# Side-chain swaps in a minibinder against glutathione peroxidase

Target, glutathione peroxidase: MAIHEHDCRTHRGEPFNLQALKGQVLLIVNVASRCGYTPQLRELERLYGRYRDRGFTVLAFPCNQFARQAPESALDFCAMSSSQYGVTFPIMQKVKVNGSQAHPLFKELKQHAPGVLGTTLIKWNFTKFLVGRDGRVIRRFAPGEGRDVLALALEEALDET

Starting binder: DKRLNVDDNDPAAHRRMLAVFFQALAELSENLDQPELIDEYEDDLAYIRRLFAIFIRRARRNGMLGDDEIRRALRRFNRITDYMARHLRRLRAQ

Modelled complex:
């Protein structure tokens, strides 16, 4: 229930109004620019384009904790993602997702949607968290999980009123 | 609690669960290079160890894994987890 109460910022460092996203399904993703999974930015844009009119938003947080594959500023990440992958969903502030300095949003996401076997550590770039319209954290997706699994879970979340 | 969701009467499901345990260890081991995360690494490793012990006791009790399979799985699991624990100890000492 508390996920909309976190202080989040855009790639420019400006406050981002998470409270305005109540009632939307959210996909919250830690992203990188120099990862084998970085082309998933295009797939995420396809999902956003397909589902935005049904109340869906992607929030992408650059994170440099995995093999230092996101060394640039969030501003530069946003420019790259737009020019290279056509991204139109929000690119957010650069964050840590593991450790004592992890952003409180990710601490909450990890707690409510743990990974394989119930472990909480985020293990790689492009780990995704699906959040329902009411702010309930539904589940986590590893970067290698198939498109069809994600799309099915997204459809189910969108059908909840 | 669905952490160990495996059919007690399905040997193939038990072998797939073994693969899940070794995949979880592989994923954890890929990122044991950040000293600020040692406590989280150790927490996850201890948790995986606990779940594996529970799974092996169930598999032995229900007969879905043979004694030789269990012995090989324990040997491999302990080798990997002992290596990871030693690595984390070295990282903490730096």
């Amino acid at each position: 229930m508390a996920i909309h109460e976190h202080d989040c910022r855009t790639h420019r460092g400006e406050p981002f109004n998470l409270q305005a996203l109540k009632g939307q399904v959210l996909l919250i993703v830690n992203v990188a620019s120099r990862c084998g999974y970085t082309p998933q930015l295009r797939e995420l844009e396809r999902l956003y384009g397909r589902y935005r009119d049904r109340g869906f938003t992607v929030l992408a947080f650059p994170c440099n904790q995995f093999a230092r594959q996101a060394p640039e500023s969030a501003l530069d990440f946003c420019a790259m993602s737009s020019s290279q992958y056509g991204v139109t969903f929000p690119i957010m502030q650069k964050v840590k997702v593991n450790g004592s300095q992890a952003h409180p949003l990710f601490k909450e996401l990890k707690q409510h949607a743990p990974g394989v076997l119930g472990t909480t550590l985020i293990k790689w770039n492009f780990t995704k968290f699906l959040v329902g319209r009411d702010g309930r954290v539904i589940r986590r997706f590893a970067p290698g999980e198939g498109r069809d699994v994600l799309a099915l879970a997204l459809e189910e979340a969108l059908d909840e009123t | 609690d669905k952490r160990l969701n495996v059919d007690d009467n399905d040997p193939a499901a038990h072998r797939r669960m073994l693969a899940v345990f070794f995949q979880a260890l592989a994923e954890l081991s890929e990122n044991l290079d950040q000293p600020e995360l040692i406590d989280e690494y150790e927490d996850d490793l201890a948790y995986i160890r606990r779940l594996f012990a529970i799974f092996i006791r169930r598999a032995r009790r229900n007969g879905m894994l043979g004694d030789d399979e269990i012995r090989r799985a324990l040997r491999r699991f302990n080798r990997i987890t002992d290596y990871m624990a030693r690595h984390l100890r070295r990282l903490r000492a730096q």

All structures and binding effects here are computed predictions, and none has been checked by experiment.

## Leu37Met + Glu40Asp

In binder helix 2, Leu37 rested against target Asn98, while Glu40 hydrogen-bonded to the target's Gly99 backbone, formed a salt bridge with Lys110 and touched Leu121. Swapping both left predicted affinity about the same, so the starting design remained the parent. The shorter Asp40 lost the salt bridge, and Met37 added contact with target Leu121, possibly offsetting that loss.

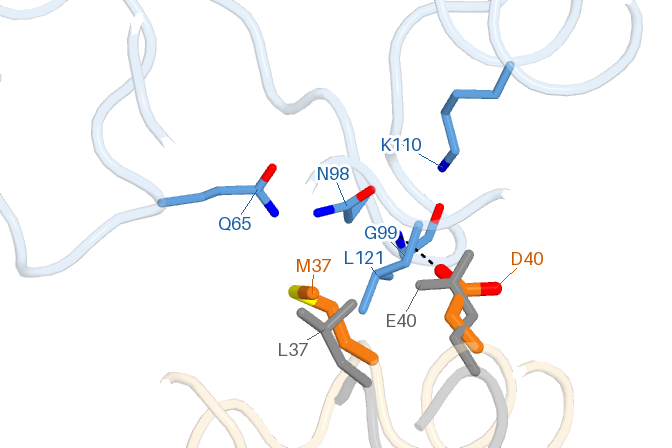
Leu37Met + Glu40Asp, with old side chains in gray, new ones in orange, and target Gln65, Asn98, Gly99, Lys110 and Leu121 in blue. Here and below, any dashes link polar atoms that lie close in one sampled model; a bond that most other predictions lack is treated as absent in the text.

## Asn31Phe + Leu51Arg

Asn31, in binder helix 1, hydrogen-bonded to the target's Lys123 backbone and touched Trp124; Leu51, in helix 2, lay against target Leu117. The calculation showed no real preference, and the parent stayed. Phe31 traded the hydrogen bond for packing against target Phe66 and Lys123, while Arg51 only grazed Leu117. Binder Asp44 gained hydrogen bonds to the target backbone, but Tyr47 lost its own, so gains and losses may have cancelled.

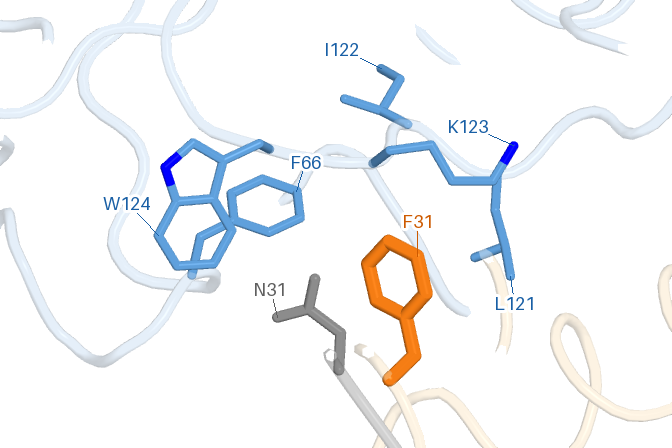
Asn31Phe beside target Phe66, Leu121, Ile122, Lys123 and Trp124.

## Asn31Tyr + Asp44Tyr

This variant replaced Asn31, next to target Lys123 and Trp124, and helix 2's Asp44, which leaned on target Thr119. Predicted affinity hardly moved, and neither swap was kept. The tyrosines met the same target residues, though position 31 lost its hydrogen bond. A new salt bridge from binder Glu27 to target Lys123 may have compensated.

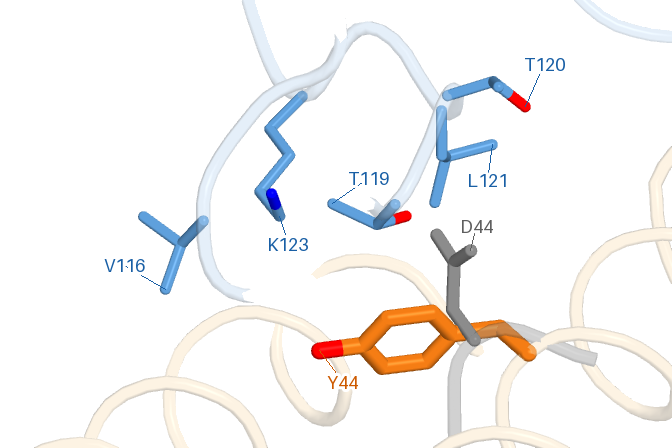
Asp44Tyr with target Val116, Thr119, Thr120, Leu121 and Lys123.

## Tyr47Ala

Tyr47, on helix 2, hydrogen-bonded to the backbone of target Leu117 and lay over Gly118. With alanine there, predicted affinity was much higher, and this variant became the parent.

Ala47 only skimmed the target loop, but binder Asp44 now hydrogen-bonded to the target's Thr120 side chain and the backbone of Thr120 and Leu121. Binder Gln34 lost its bond to target Gln65. The bulky ring had probably kept the helix from settling against the loop, at a cost greater than its own contacts were worth.

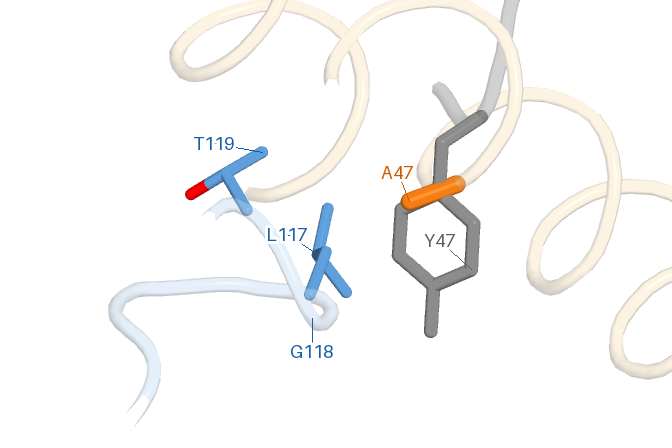
Tyr47Ala facing target Leu117, Gly118 and Thr119.

## Glu27Thr + Asp44Gln

Glu27, in helix 1, only brushed target Lys123, whereas Asp44 touched target Thr119 and held the bonds to Thr120 and Leu121. The calculation strongly disfavored the pair, which was dropped. The binder could not be placed reliably, so its new contacts were unknown. Losing a short carboxylate suited to accepting backbone hydrogen bonds is a plausible cause, although neither swap was tested alone.

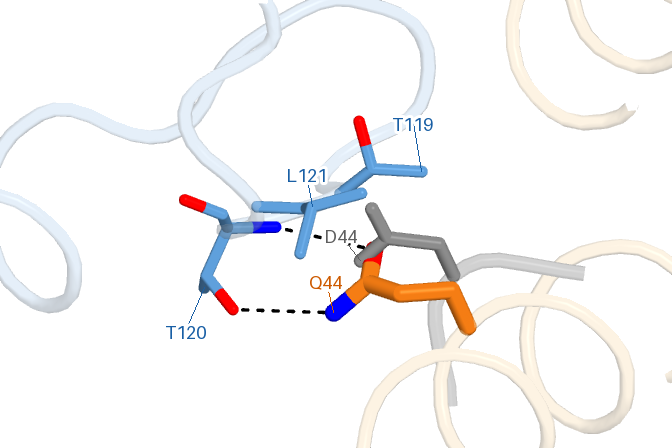
Asp44Gln with target Thr119, Thr120 and Leu121.

## Asn5Asp + His14Tyr

Neither Asn5, in the binder's N-terminal loop, nor His14, in helix 1, had a lasting contact with the target. The modelled interface was essentially unchanged, and the parent was retained. The replacements also stayed unengaged, which probably explains why the added charge and larger ring mattered so little.

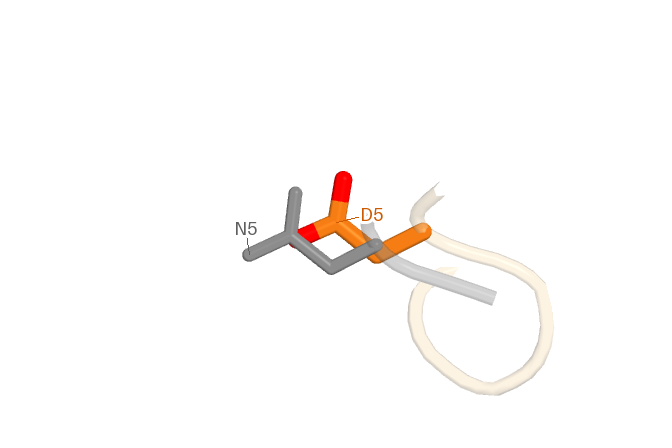
Asn5Asp, with no target residue near enough to draw.

## Arg3Tyr + Leu51Arg

Arg3, in the N-terminal loop, grazed target Leu117 and Gly118, and Leu51 sat against that same leucine. The modelled interface improved, and both swaps were carried forward.

Tyr3 packed against Leu117 and Gly118, Arg51 kept contact with Leu117 while hydrogen-bonding to its backbone, and binder Ile48 also reached it. Arginine can pack with its long stem and donate hydrogen bonds with its tip. Still, Leu51Arg had brought no net gain alongside Asn31Phe, so the benefit may depend on Tyr3 or the Ala47 background.

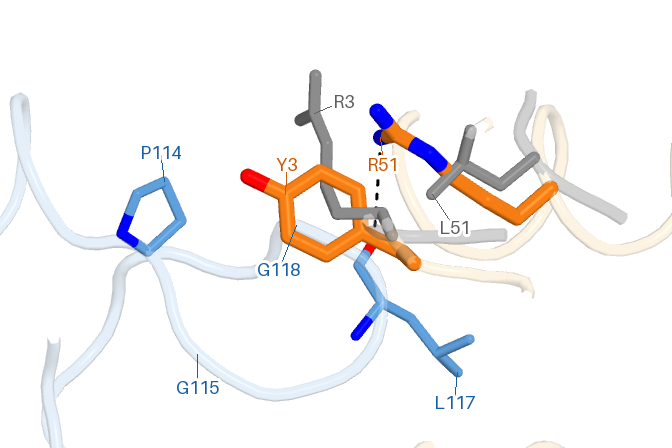
Arg3Tyr + Leu51Arg around target Pro114, Gly115, Leu117 and Gly118.

## Phe21Arg

Phe21, on helix 1, presented its ring to target Leu117. Predicted affinity was far lower with arginine, and the swap was discarded. Arg21 still reached Leu117, but the binder shifted, moving its Tyr3 and Val20 off that residue and onto target Val116. A charge was probably poorly accommodated in the nonpolar pocket around the leucine.

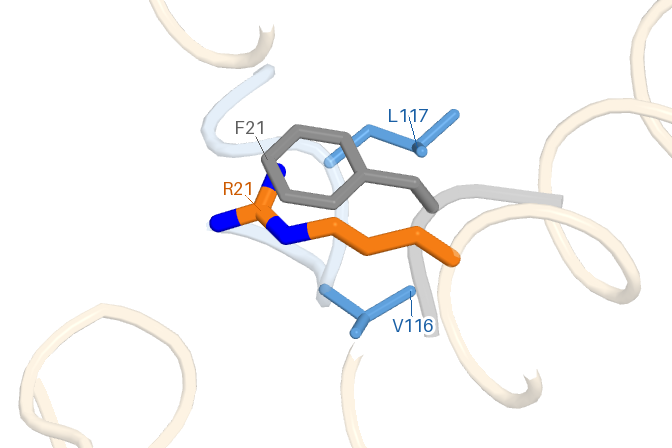
Phe21Arg near target Val116 and Leu117, with the old binder laid onto the new pose.

## Phe21Trp + Ala47Tyr

Both swaps added bulk, at Phe21 against target Leu117 and at Ala47 on the fringe of target Leu117 and Gly118. The modelled interface deteriorated sharply, so the parent stood. Trp21 still met Leu117 and Tyr47 covered Gly118, but binder Val20 lost Leu117, and Asp44 lost its bond to the target's Thr120 backbone. This fits the idea that tyrosine crowds the loop, though tryptophan may share the blame.

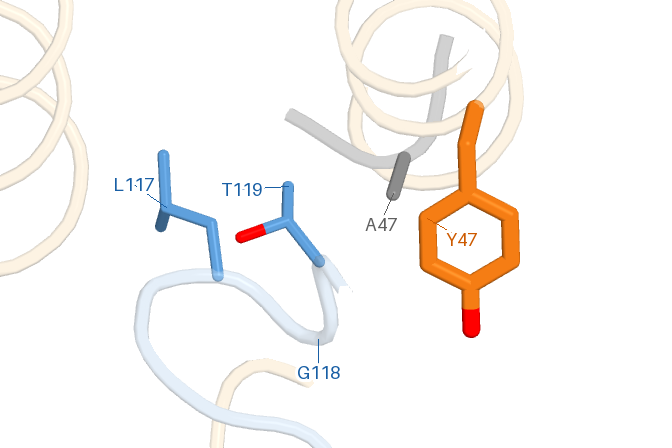
Ala47Tyr opposite target Leu117, Gly118 and Thr119.

## Ala24Phe + Leu37Ser

Ala24, in helix 1, lay just within reach of target Val116 and Leu117, while Leu37 contacted target Asn98. This variant was heavily disfavored by the calculation and set aside. Phe24 pressed against target Val116, Thr119 and Lys123, and binder Gln34 and Glu36 gained hydrogen bonds to target Gln65, but Ser37 scarcely reached Asn98. Crowding at 24, lost packing at 37, or both may have outweighed the added contacts.

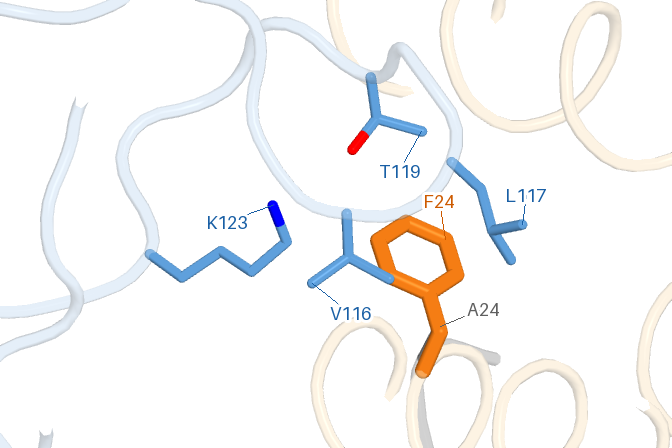
Ala24Phe among target Val116, Leu117, Thr119 and Lys123.

## Leu37Lys + Arg51Glu

In the parent, Leu37 leaned on target Asn98, and Arg51 both touched target Leu117 and bonded to its backbone. Predicted affinity fell steeply, and neither swap was adopted. The new residues kept those neighbors, but the hydrogen bond vanished, as did binder Ile48's contact with Leu117. Glutamate cannot donate to a backbone carbonyl, and Lys37 put a charge where a nonpolar side chain had been; either could have contributed.

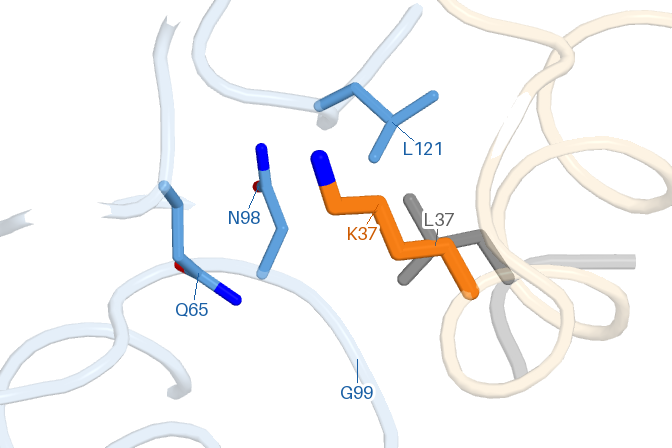
Leu37Lys beside target Gln65, Asn98, Gly99 and Leu121.

## Asn31His

Although Asn31 had engaged the target in the starting design, it made no persistent contact in this parent. Histidine was neither favored nor disfavored by the calculation, and asparagine stayed. His31 found no steady partner either, suggesting that the original hydrogen bond here was dispensable.

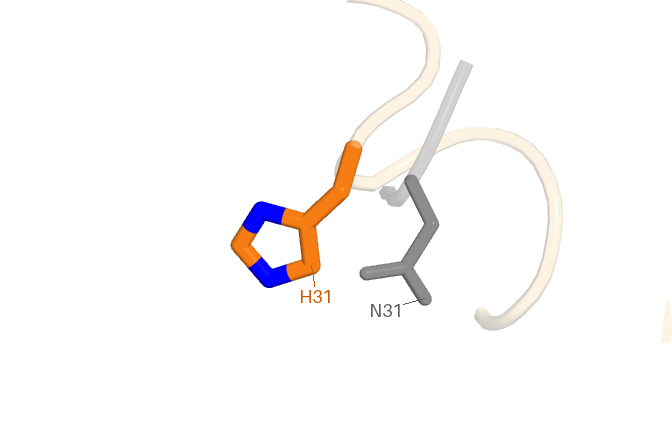
Asn31His, with no target residue within drawing distance.

## Ala26Arg

Ala26 sat on helix 1 without a regular target partner. Predicted affinity was similar with arginine, so the parent was unchanged. Even this long, charged side chain made no stable contact, presumably because the position points away from the target.

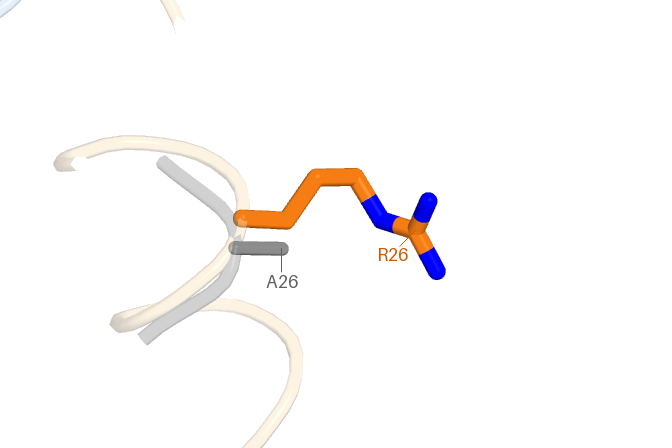
Ala26Arg, with no target residue close enough to show.

## Ala24Asp

Ala24, lightly touching target Val116 and Leu117, was now swapped alone. The result was far lower predicted affinity, and alanine was kept. No dependable binding arrangement emerged. The likely problem was burying a carboxylate beside nonpolar side chains, where it would shed water without gaining a polar partner.

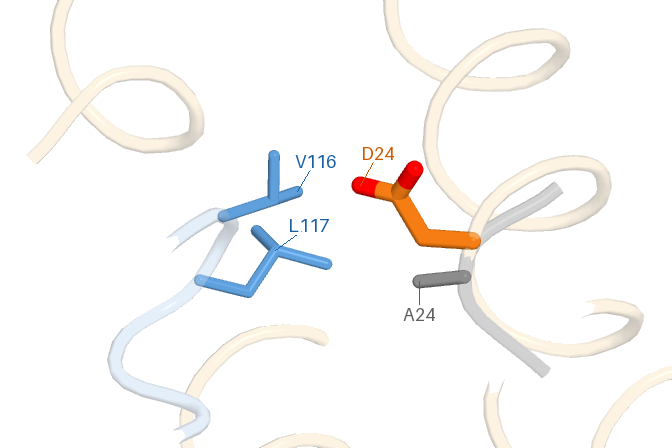
Ala24Asp near target Val116 and Leu117, with the variant laid onto the earlier design's pose.

## Val20Met + Leu28Phe

On helix 1, Val20 nestled against target Leu117, and Leu28 made glancing contact with target Leu121. The modelled interface deteriorated, and the pair was left behind. Met20 only brushed Leu117, and Phe28 gained no firmer hold on Leu121. Binder Glu40 picked up target Asn98, but Ile48 and Arg51 lost their contacts with Leu117. The larger side chains may have disturbed the fit around that leucine.

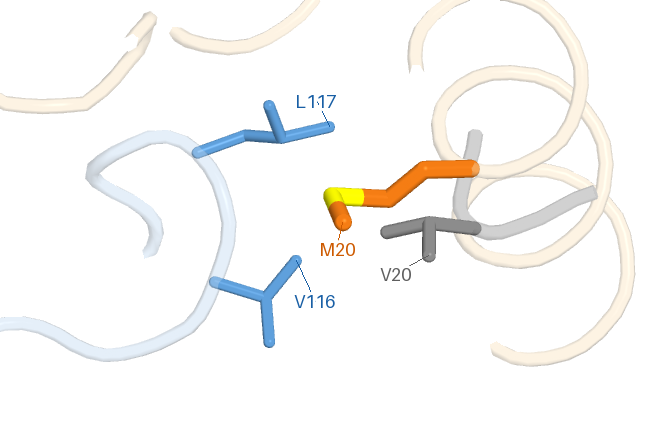
Val20Met next to target Val116 and Leu117.

## Tyr41Leu + Ala47Leu

On helix 2, Tyr41 lay against target Leu121, while Ala47 skimmed target Leu117 and Gly118. The calculation favored this variant, making it the parent.

Leu47 packed against target Gly118 and Thr119, whereas Leu41 hardly reached Leu121. Binder Glu27 and Asn31 gained contact with target Lys123 and Leu121, respectively. Binder Asp44 kept its backbone hydrogen bonds but lost its bond to the Thr120 side chain and its packing with Leu121. Leucine may fill the space at 47 without the crowding of a rigid ring, though the swaps were not separated.

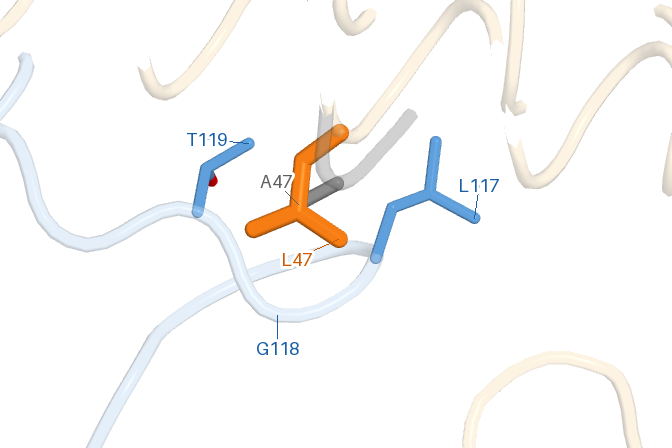
Ala47Leu facing target Leu117, Gly118 and Thr119.

## What the predictions favor

The best design overall was Arg3Tyr + Tyr41Leu + Tyr47Leu + Leu51Arg, with a confidently modelled interface and much higher predicted affinity than the start.

Final binder: DKYLNVDDNDPAAHRRMLAVFFQALAELSENLDQPELIDELEDDLALIRRRFAIFIRRARRNGMLGDDEIRRALRRFNRITDYMARHLRRLRAQ

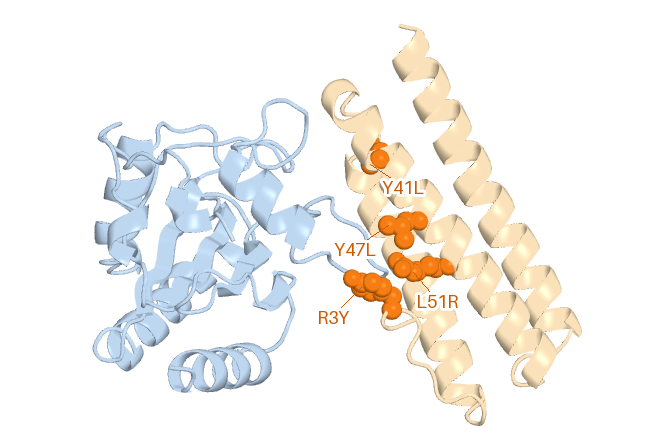
The final complex, with the target in pale blue, the binder in pale orange and side chains that differ from the start as orange spheres.

The predictions favor a binder that fits closely around the target loop from Val116 to Leu121. Target Leu117 is best surrounded by uncharged packing groups, here binder Tyr3, Val20 and Phe21, with a small residue at 24 and a donor such as Arg51 for its backbone. Along helix 2, the preferred pattern is alanine or leucine at 47, Ile48 against target Thr119, and Asp44 bonding to the backbone of target Thr120 and Leu121. Binder Leu37 covers target Asn98, and an acidic residue at 40 engages target Gly99.

The clearest things to avoid are tyrosine at binder position 47, arginine at 21 and aspartate at 24. Paired swaps also cast doubt on extra bulk at 20, 21 or 24, serine or lysine at 37, glutamine at 44 and glutamate at 51. Variants involving positions 5, 14, 26 and 31 made little predicted difference.